The target is tektin from an unclassified Prymnesiovirus, possibly just one domain of it: MPMMISQYNRYTTDAPTDIQKARWAYDVAAKNYADANKAISVRQNWVKVSNERGVSVALDLTAYIRARVEKEKLLDETKAIVAKENAGQTKSRIGSYISNYKLGKATKKVCDLEKTLRETIDVIEVTEMVLQRCNDRIEGNKNDLEEAIRDKERKNTTMIHAQDNLAEAKMDECQSRRWI

The starting antibody Fv, with its heavy chain (HC) and light chain (LC) each numbered sequentially: VH: QVQLQQSDAELVKPGASVKISCKASGYTFTDYDMHWAKQKPEQGLEWIGYIYPKRDMIKYNEKFKGKATLTADKSSSTAYMQLNSLTSEDSAVYFCKRSPGNHWGQGTTLTVSS VL: DIQMTQSPASLSVSVGETVTITCRASENAGFNLAWYQQKQGKSPQLLVYATDNLADGVPSRFSGSGSGTQYSLKINSLQSEDFGSYYCQHRKEGAITFGGGTRLEIK

Here is the predicted structure of the unmutated complex.
Amino acid sequence: MPMMISQYNRYTTDAPTDIQKARWAYDVAAKNYADANKAISVRQNWVKVSNERGVSVALDLTAYIRARVEKEKLLDETKAIVAKENAGQTKSRIGSYISNYKLGKATKKVCDLEKTLRETIDVIEVTEMVLQRCNDRIEGNKNDLEEAIRDKERKNTTMIHAQDNLAEAKMDECQSRRWI
Amino acid sequence: QVQLQQSDAELVKPGASVKISCKASGYTFTDYDMHWAKQKPEQGLEWIGYIYPKRDMIKYNEKFKGKATLTADKSSSTAYMQLNSLTSEDSAVYFCKRSPGNHWGQGTTLTVSS
Amino acid sequence: DIQMTQSPASLSVSVGETVTITCRASENAGFNLAWYQQKQGKSPQLLVYATDNLADGVPSRFSGSGSGTQYSLKINSLQSEDFGSYYCQHRKEGAITFGGGTRLEIK
């Protein structure tokens, strides 16, 4: 009866490869889970940075649109002055001098405003394209973050299964001595 | 989706005039410039001018003043380019382009032949 | 009137090489400079806008750079589909100026 204990010790020390395999699988799964958490942190930062860039570009665009509206209003007002002076010309020498001066000044102002409005329109159009690229980058980064989160969930499940398998291997070793 | 559909190829005699159309869809026609460009066979691109329909702003490359006339029909969302007093030097492919971005018509080939 | 001088006019290169195409402006061209690729018989296709922004679907081996009067398009690790003609485009006050073009041919 007591001699069975020495045989048990030899068989249990020769059999622990199942426990060693389970421990190694758990260590790998735990490392993969930790790496997945780091990947989430990296992707959270990508979303944050890309969003900050997009907000900055959107603010610039808003300012350019305001400038366009102001220039359009002033251009329309100045064109109305040109139309008034053309329609109201007089034959008196003094009235003619005053009207020609006002017409010349307003006509130059229309030309200058059209030039600056054109420049503002050009900047707005390019800025809209840059903003669209920013928005596409934000969306791509959000999609990458969602995938990283799903990957973490899969790795957590693998780690839990590896932990359970390790516990089962320990219990199976204990139970394998029941026949003695 | 932005689309620019140009009129069919033209074969014309020297001294004639031609009017090339560019029908726009998929965007608000009046909000953007419509540009025109010329390209001779195996040669580079030349800018002809633009029209901005919202404010009736038009600008021509000095080289094409008197040669090209740009118009737009807001009700049909169609830009037009008329070329006058045609010579063999006017034989080329002509493109319309919405600016900015990657929005080109398919090109209209003009052949001026005696 | 801004003038755009594009160089070189043509290049003969092998797949895998790196290519740089330049545009020099006669005056400050600003940031509103674009690059286009054109295959024979096709409309030009946008590669780069606002100097250094890649258009949608353009491979990362393309890059734009520059400021003031000097601008460059760089193609790293050239691929067989990259052969064709390249144009810079400047836009100011609505007006467009194209560079004279660069024909990129297989060696």

All structures and binding changes here come from a model's predictions for each variant, not from measurements.

The first step changes HC Tyr50 to Pro in CDR-H2, which is predicted to be tolerated but brings no gain. Proline rests against target Arg118 as tyrosine does, so the aromatic ring seems dispensable. The starting sequence remains the best design so far.

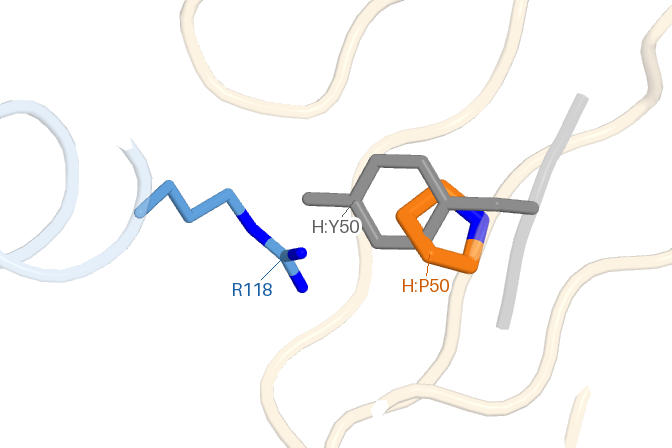
HC Tyr50 to Pro beside target Arg118, with the old side chain gray, the new one orange and the target blue. Here and below, any dashes link polar atoms that lie close in one sampled model; the discussion ignores those that don't recur across predictions.

With LC Arg91 to Lys in CDR-L3, the antibody is more likely to bind, by the model, and the change is kept. Arginine forms salt bridges with target Asp122 and Glu125, while lysine holds only the one to Glu125. Both lie near the positive target Arg118. The slimmer lysine may fit this crowd of charges more easily, but the contacts don't explain the gain.

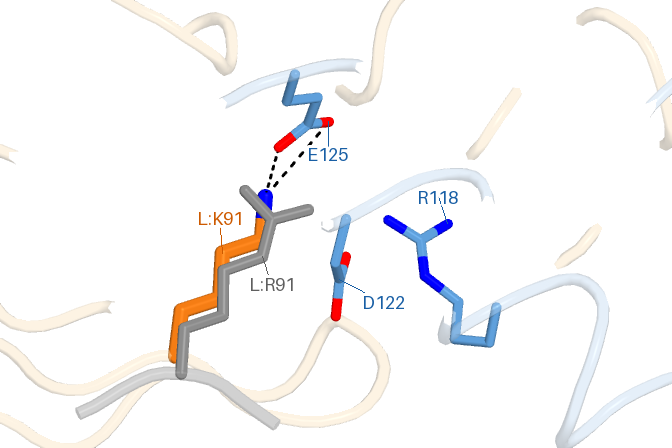
LC Arg91 to Lys with target Arg118, Asp122 and Glu125.

Next door, LC Lys92 to Arg leaves predicted binding about the same and is not adopted. Either side chain only grazes target Asp122, so exchanging one positive group for another has little to act on.

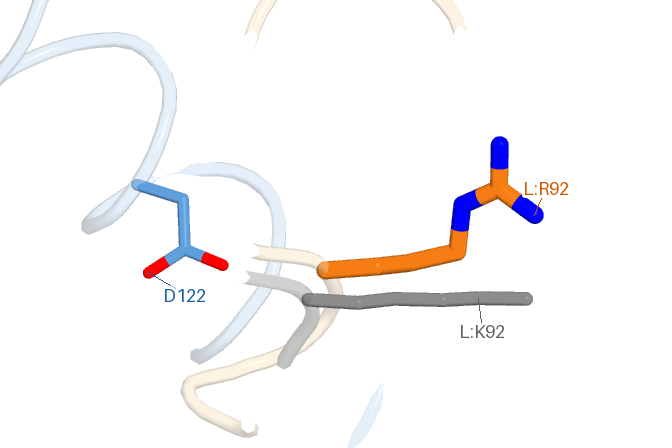
LC Lys92 to Arg near target Asp122.

Changing HC Arg55 to Tyr in CDR-H2 is predicted to be very damaging, and arginine stays. It lies against target Glu72 and makes a salt bridge with Asp76, whereas the variant cannot be placed reliably at all. A neutral ring cannot replace that charge pairing, which probably anchors the loop.

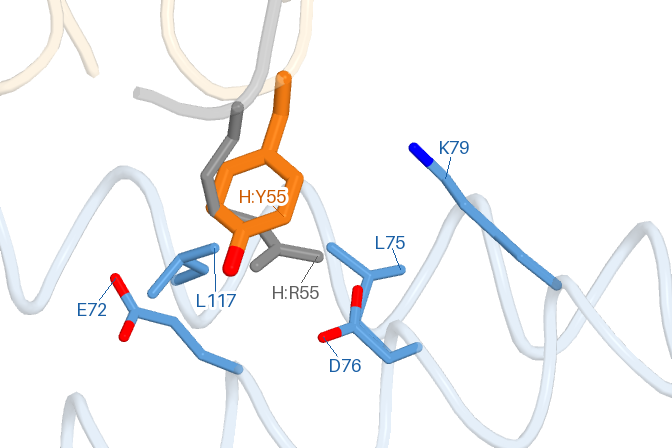
HC Arg55 to Tyr with target Glu72, Leu75, Asp76, Lys79 and Leu117.

The next step combines HC Tyr50 to Val, LC Tyr49 to Met and LC Gly94 to Ser. This variant is predicted to bind worse than the best design so far and is dropped. Val50 hardly reaches target Arg118, although Ser94 gains a hydrogen bond to it. In the framework, Met49 still touches target Met129 but lacks tyrosine's hydrogen bond to that residue's backbone. Either lost contact could matter, and the three effects cannot be separated.

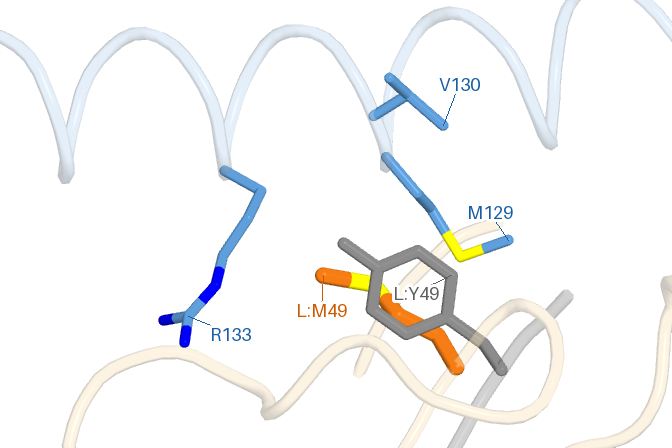
LC Tyr49 to Met with target Met129, Val130 and Arg133.

LC Asn53 to Gln in CDR-L2 makes no real difference to predicted binding, so it is set aside. The longer amide gives up asparagine's hydrogen bond to target Arg133, but the backbone of LC Leu54 picks one up, perhaps evening things out.

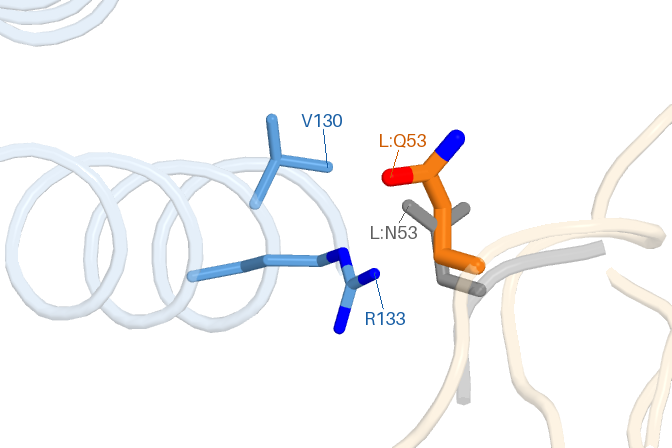
LC Asn53 to Gln with target Val130 and Arg133.

After HC Tyr52 to Gln in CDR-H2, the Fv is far less likely to bind, by the model, and tyrosine is retained. Its ring sits on target Ile121, and the variant has no dependable pose. A flexible polar side chain is presumably poor cover for that hydrophobic spot.

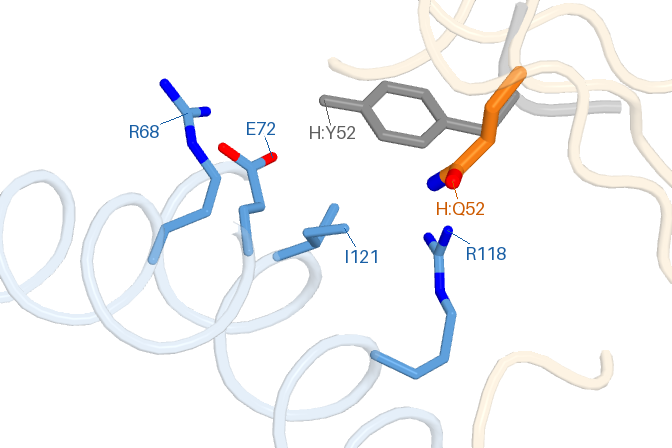
HC Tyr52 to Gln, overlaid on the earlier pose, with target Arg68, Glu72, Arg118 and Ile121.

LC Asn32 to Met in CDR-L1 is predicted to be tolerated, with no advantage, and is not carried forward. Methionine settles against target Asp122 and Val126, which asparagine only brushes. Meanwhile LC Phe31 loses Val126 and LC Asn53 loses its hydrogen bond to Arg133, so gains and losses may cancel.

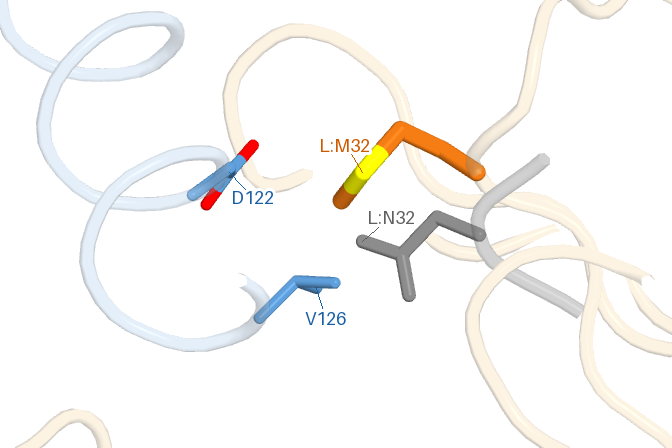
LC Asn32 to Met with target Asp122 and Val126.

Changing HC Pro100 to Lys in CDR-H3 is predicted to stabilize the complex, giving a new best design so far. Lysine keeps proline's contacts with target Glu125 and Met129 and reaches on to form a salt bridge with Glu128. Its hydrocarbon stem can pack while its tip pairs with the acid, a plausible source of the gain. Elsewhere, HC Tyr52 gains a hydrogen bond to target Arg68.

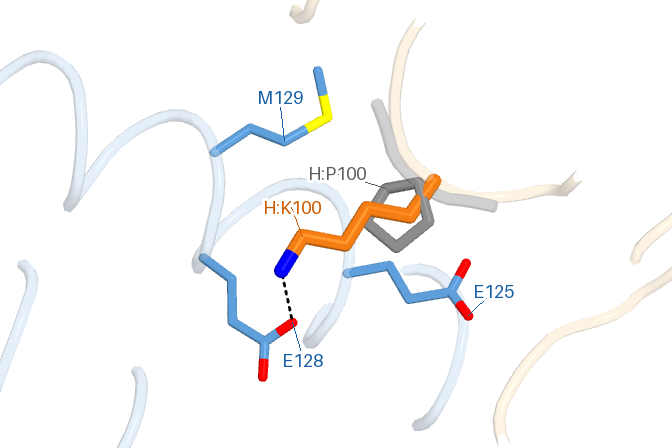
HC Pro100 to Lys with target Glu125, Glu128 and Met129.

On that background, LC Asn32 to Leu is predicted to be advantageous and is also kept. Asparagine by now touches target Val126, and leucine does so with a better-matched nonpolar surface. The hydrogen bond from LC Asn53 to target Arg133 also returns. Since methionine brought no gain, branched shape may count as well as hydrophobicity, though methionine was tried before HC Lys100 was present.

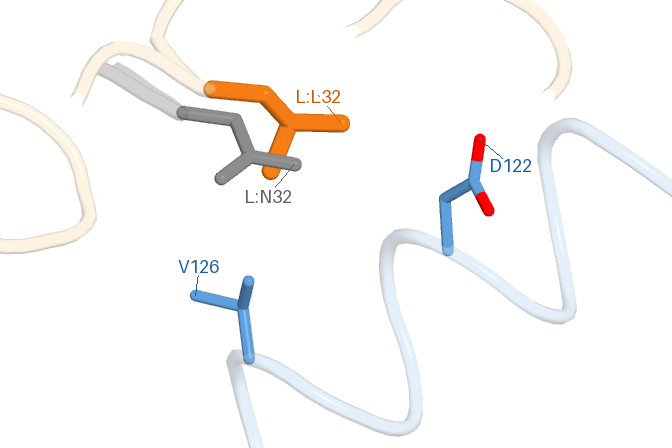
LC Asn32 to Leu with target Asp122 and Val126.

Another step joins HC Asp33 to Ala in CDR-H1 with LC Thr51 to Val and LC Asn53 to Asp in CDR-L2. The result is predicted to bind better, and all three are carried forward. Ala33 gives up a salt bridge with target Arg118 but removes a negative charge from beside Asp122 and Glu125. Asp53 replaces a hydrogen bond to target Arg133 with a salt bridge, while position 51 has no consistent contact before or after. Better charge matching is a reasonable explanation, but no single change can take the credit.

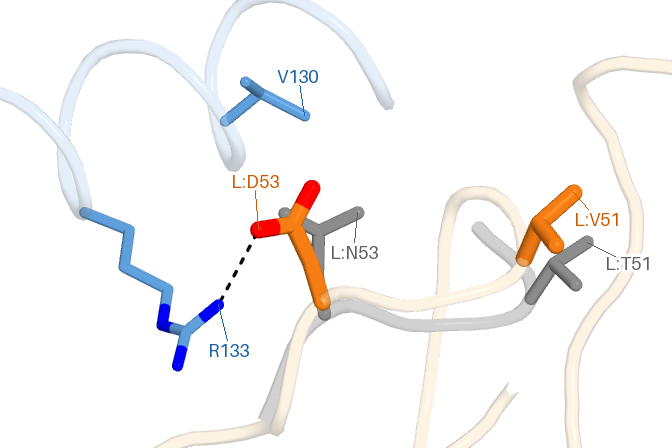
LC Asn53 to Asp and LC Thr51 to Val, with target Val130 and Arg133.

Together, HC Tyr52 to His, LC Tyr49 to Ile and LC Gly94 to Arg are predicted to destabilize the complex severely, and none is kept. In the best design so far, Tyr52 engages target Arg68 and Ile121, Tyr49 lies on Met129 and Val130, and Gly94 just skims Arg118 and Asp122. The variant has no trustworthy pose. Losing both tyrosines or crowding a new arginine beside Arg118 could each contribute.

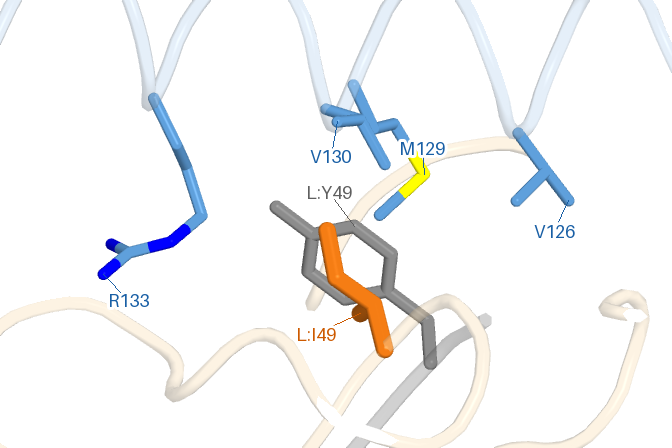
LC Tyr49 to Ile with target Val126, Met129, Val130 and Arg133.

With HC Tyr52 to Lys alone, the antibody is predicted to bind far worse, so tyrosine stays. The ring on target Ile121 and the hydroxyl that can bond to Arg68 are removed, and again the model finds no convincing placement. Repulsion from nearby arginines is possible, but neutral glutamine also fails, which points to the missing tyrosine itself.

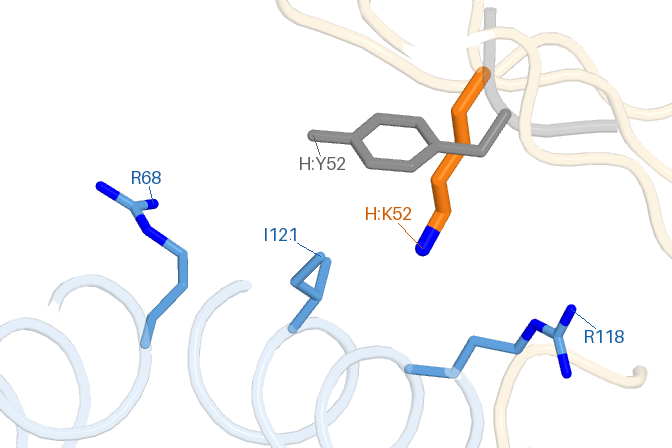
HC Tyr52 to Lys with target Arg68, Arg118 and Ile121.

LC Lys91 to Ser is predicted to be highly damaging and is discarded. At this stage lysine lies against target Asp122 and forms a salt bridge with it. Serine makes no lasting contact, the pose shifts, and LC Phe31 loses target Val123. A long positive side chain seems necessary to hold the Fv at this acidic patch.

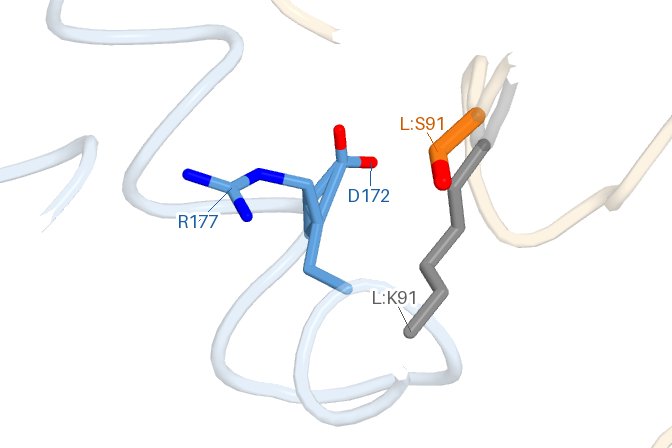
LC Lys91 to Ser, with the old binder overlaid on the new pose and target Asp172 and Arg177 drawn.

The best design overall carries HC Ala33 and Lys100 with LC Leu32, Val51, Asp53 and Lys91. It has a confidently modelled interface and is predicted to bind far better than the start: VH: QVQLQQSDAELVKPGASVKISCKASGYTFTDYAMHWAKQKPEQGLEWIGYIYPKRDMIKYNEKFKGKATLTADKSSSTAYMQLNSLTSEDSAVYFCKRSKGNHWGQGTTLTVSS VL: DIQMTQSPASLSVSVGETVTITCRASENAGFLLAWYQQKQGKSPQLLVYAVDDLADGVPSRFSGSGSGTQYSLKINSLQSEDFGSYYCQHKKEGAITFGGGTRLEIK

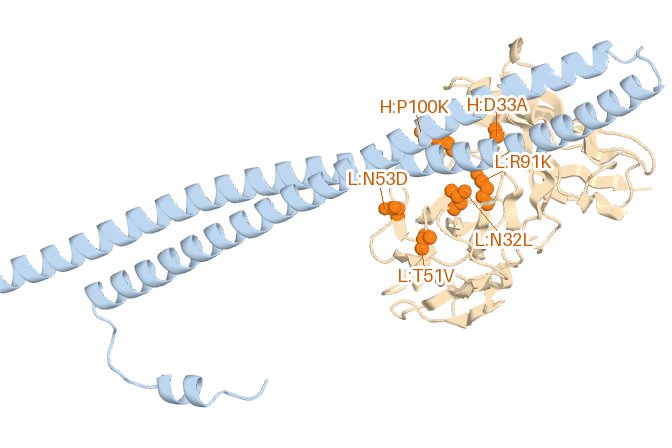
The whole final complex, with the target pale blue, the binder pale orange and side chains that differ from the start as orange spheres.

On this helical surface, the predictions favor long positive side chains facing the target's acids: HC Arg55 at Asp76, HC Lys100 at Glu128, and lysine over arginine at LC 91 beside Asp122. They also favor tyrosine at HC 52 for target Ile121 and Arg68, and leucine at LC 32 against Val126. Less certain, because the evidence comes from combined changes, are tyrosine at LC 49 over target Met129 and Val130, an acid at LC 53 facing Arg133, and a small neutral residue at HC 33. The changes to avoid, by the model, are removing the charge at HC 55 or LC 91 and trading HC Tyr52 for a flexible polar side chain.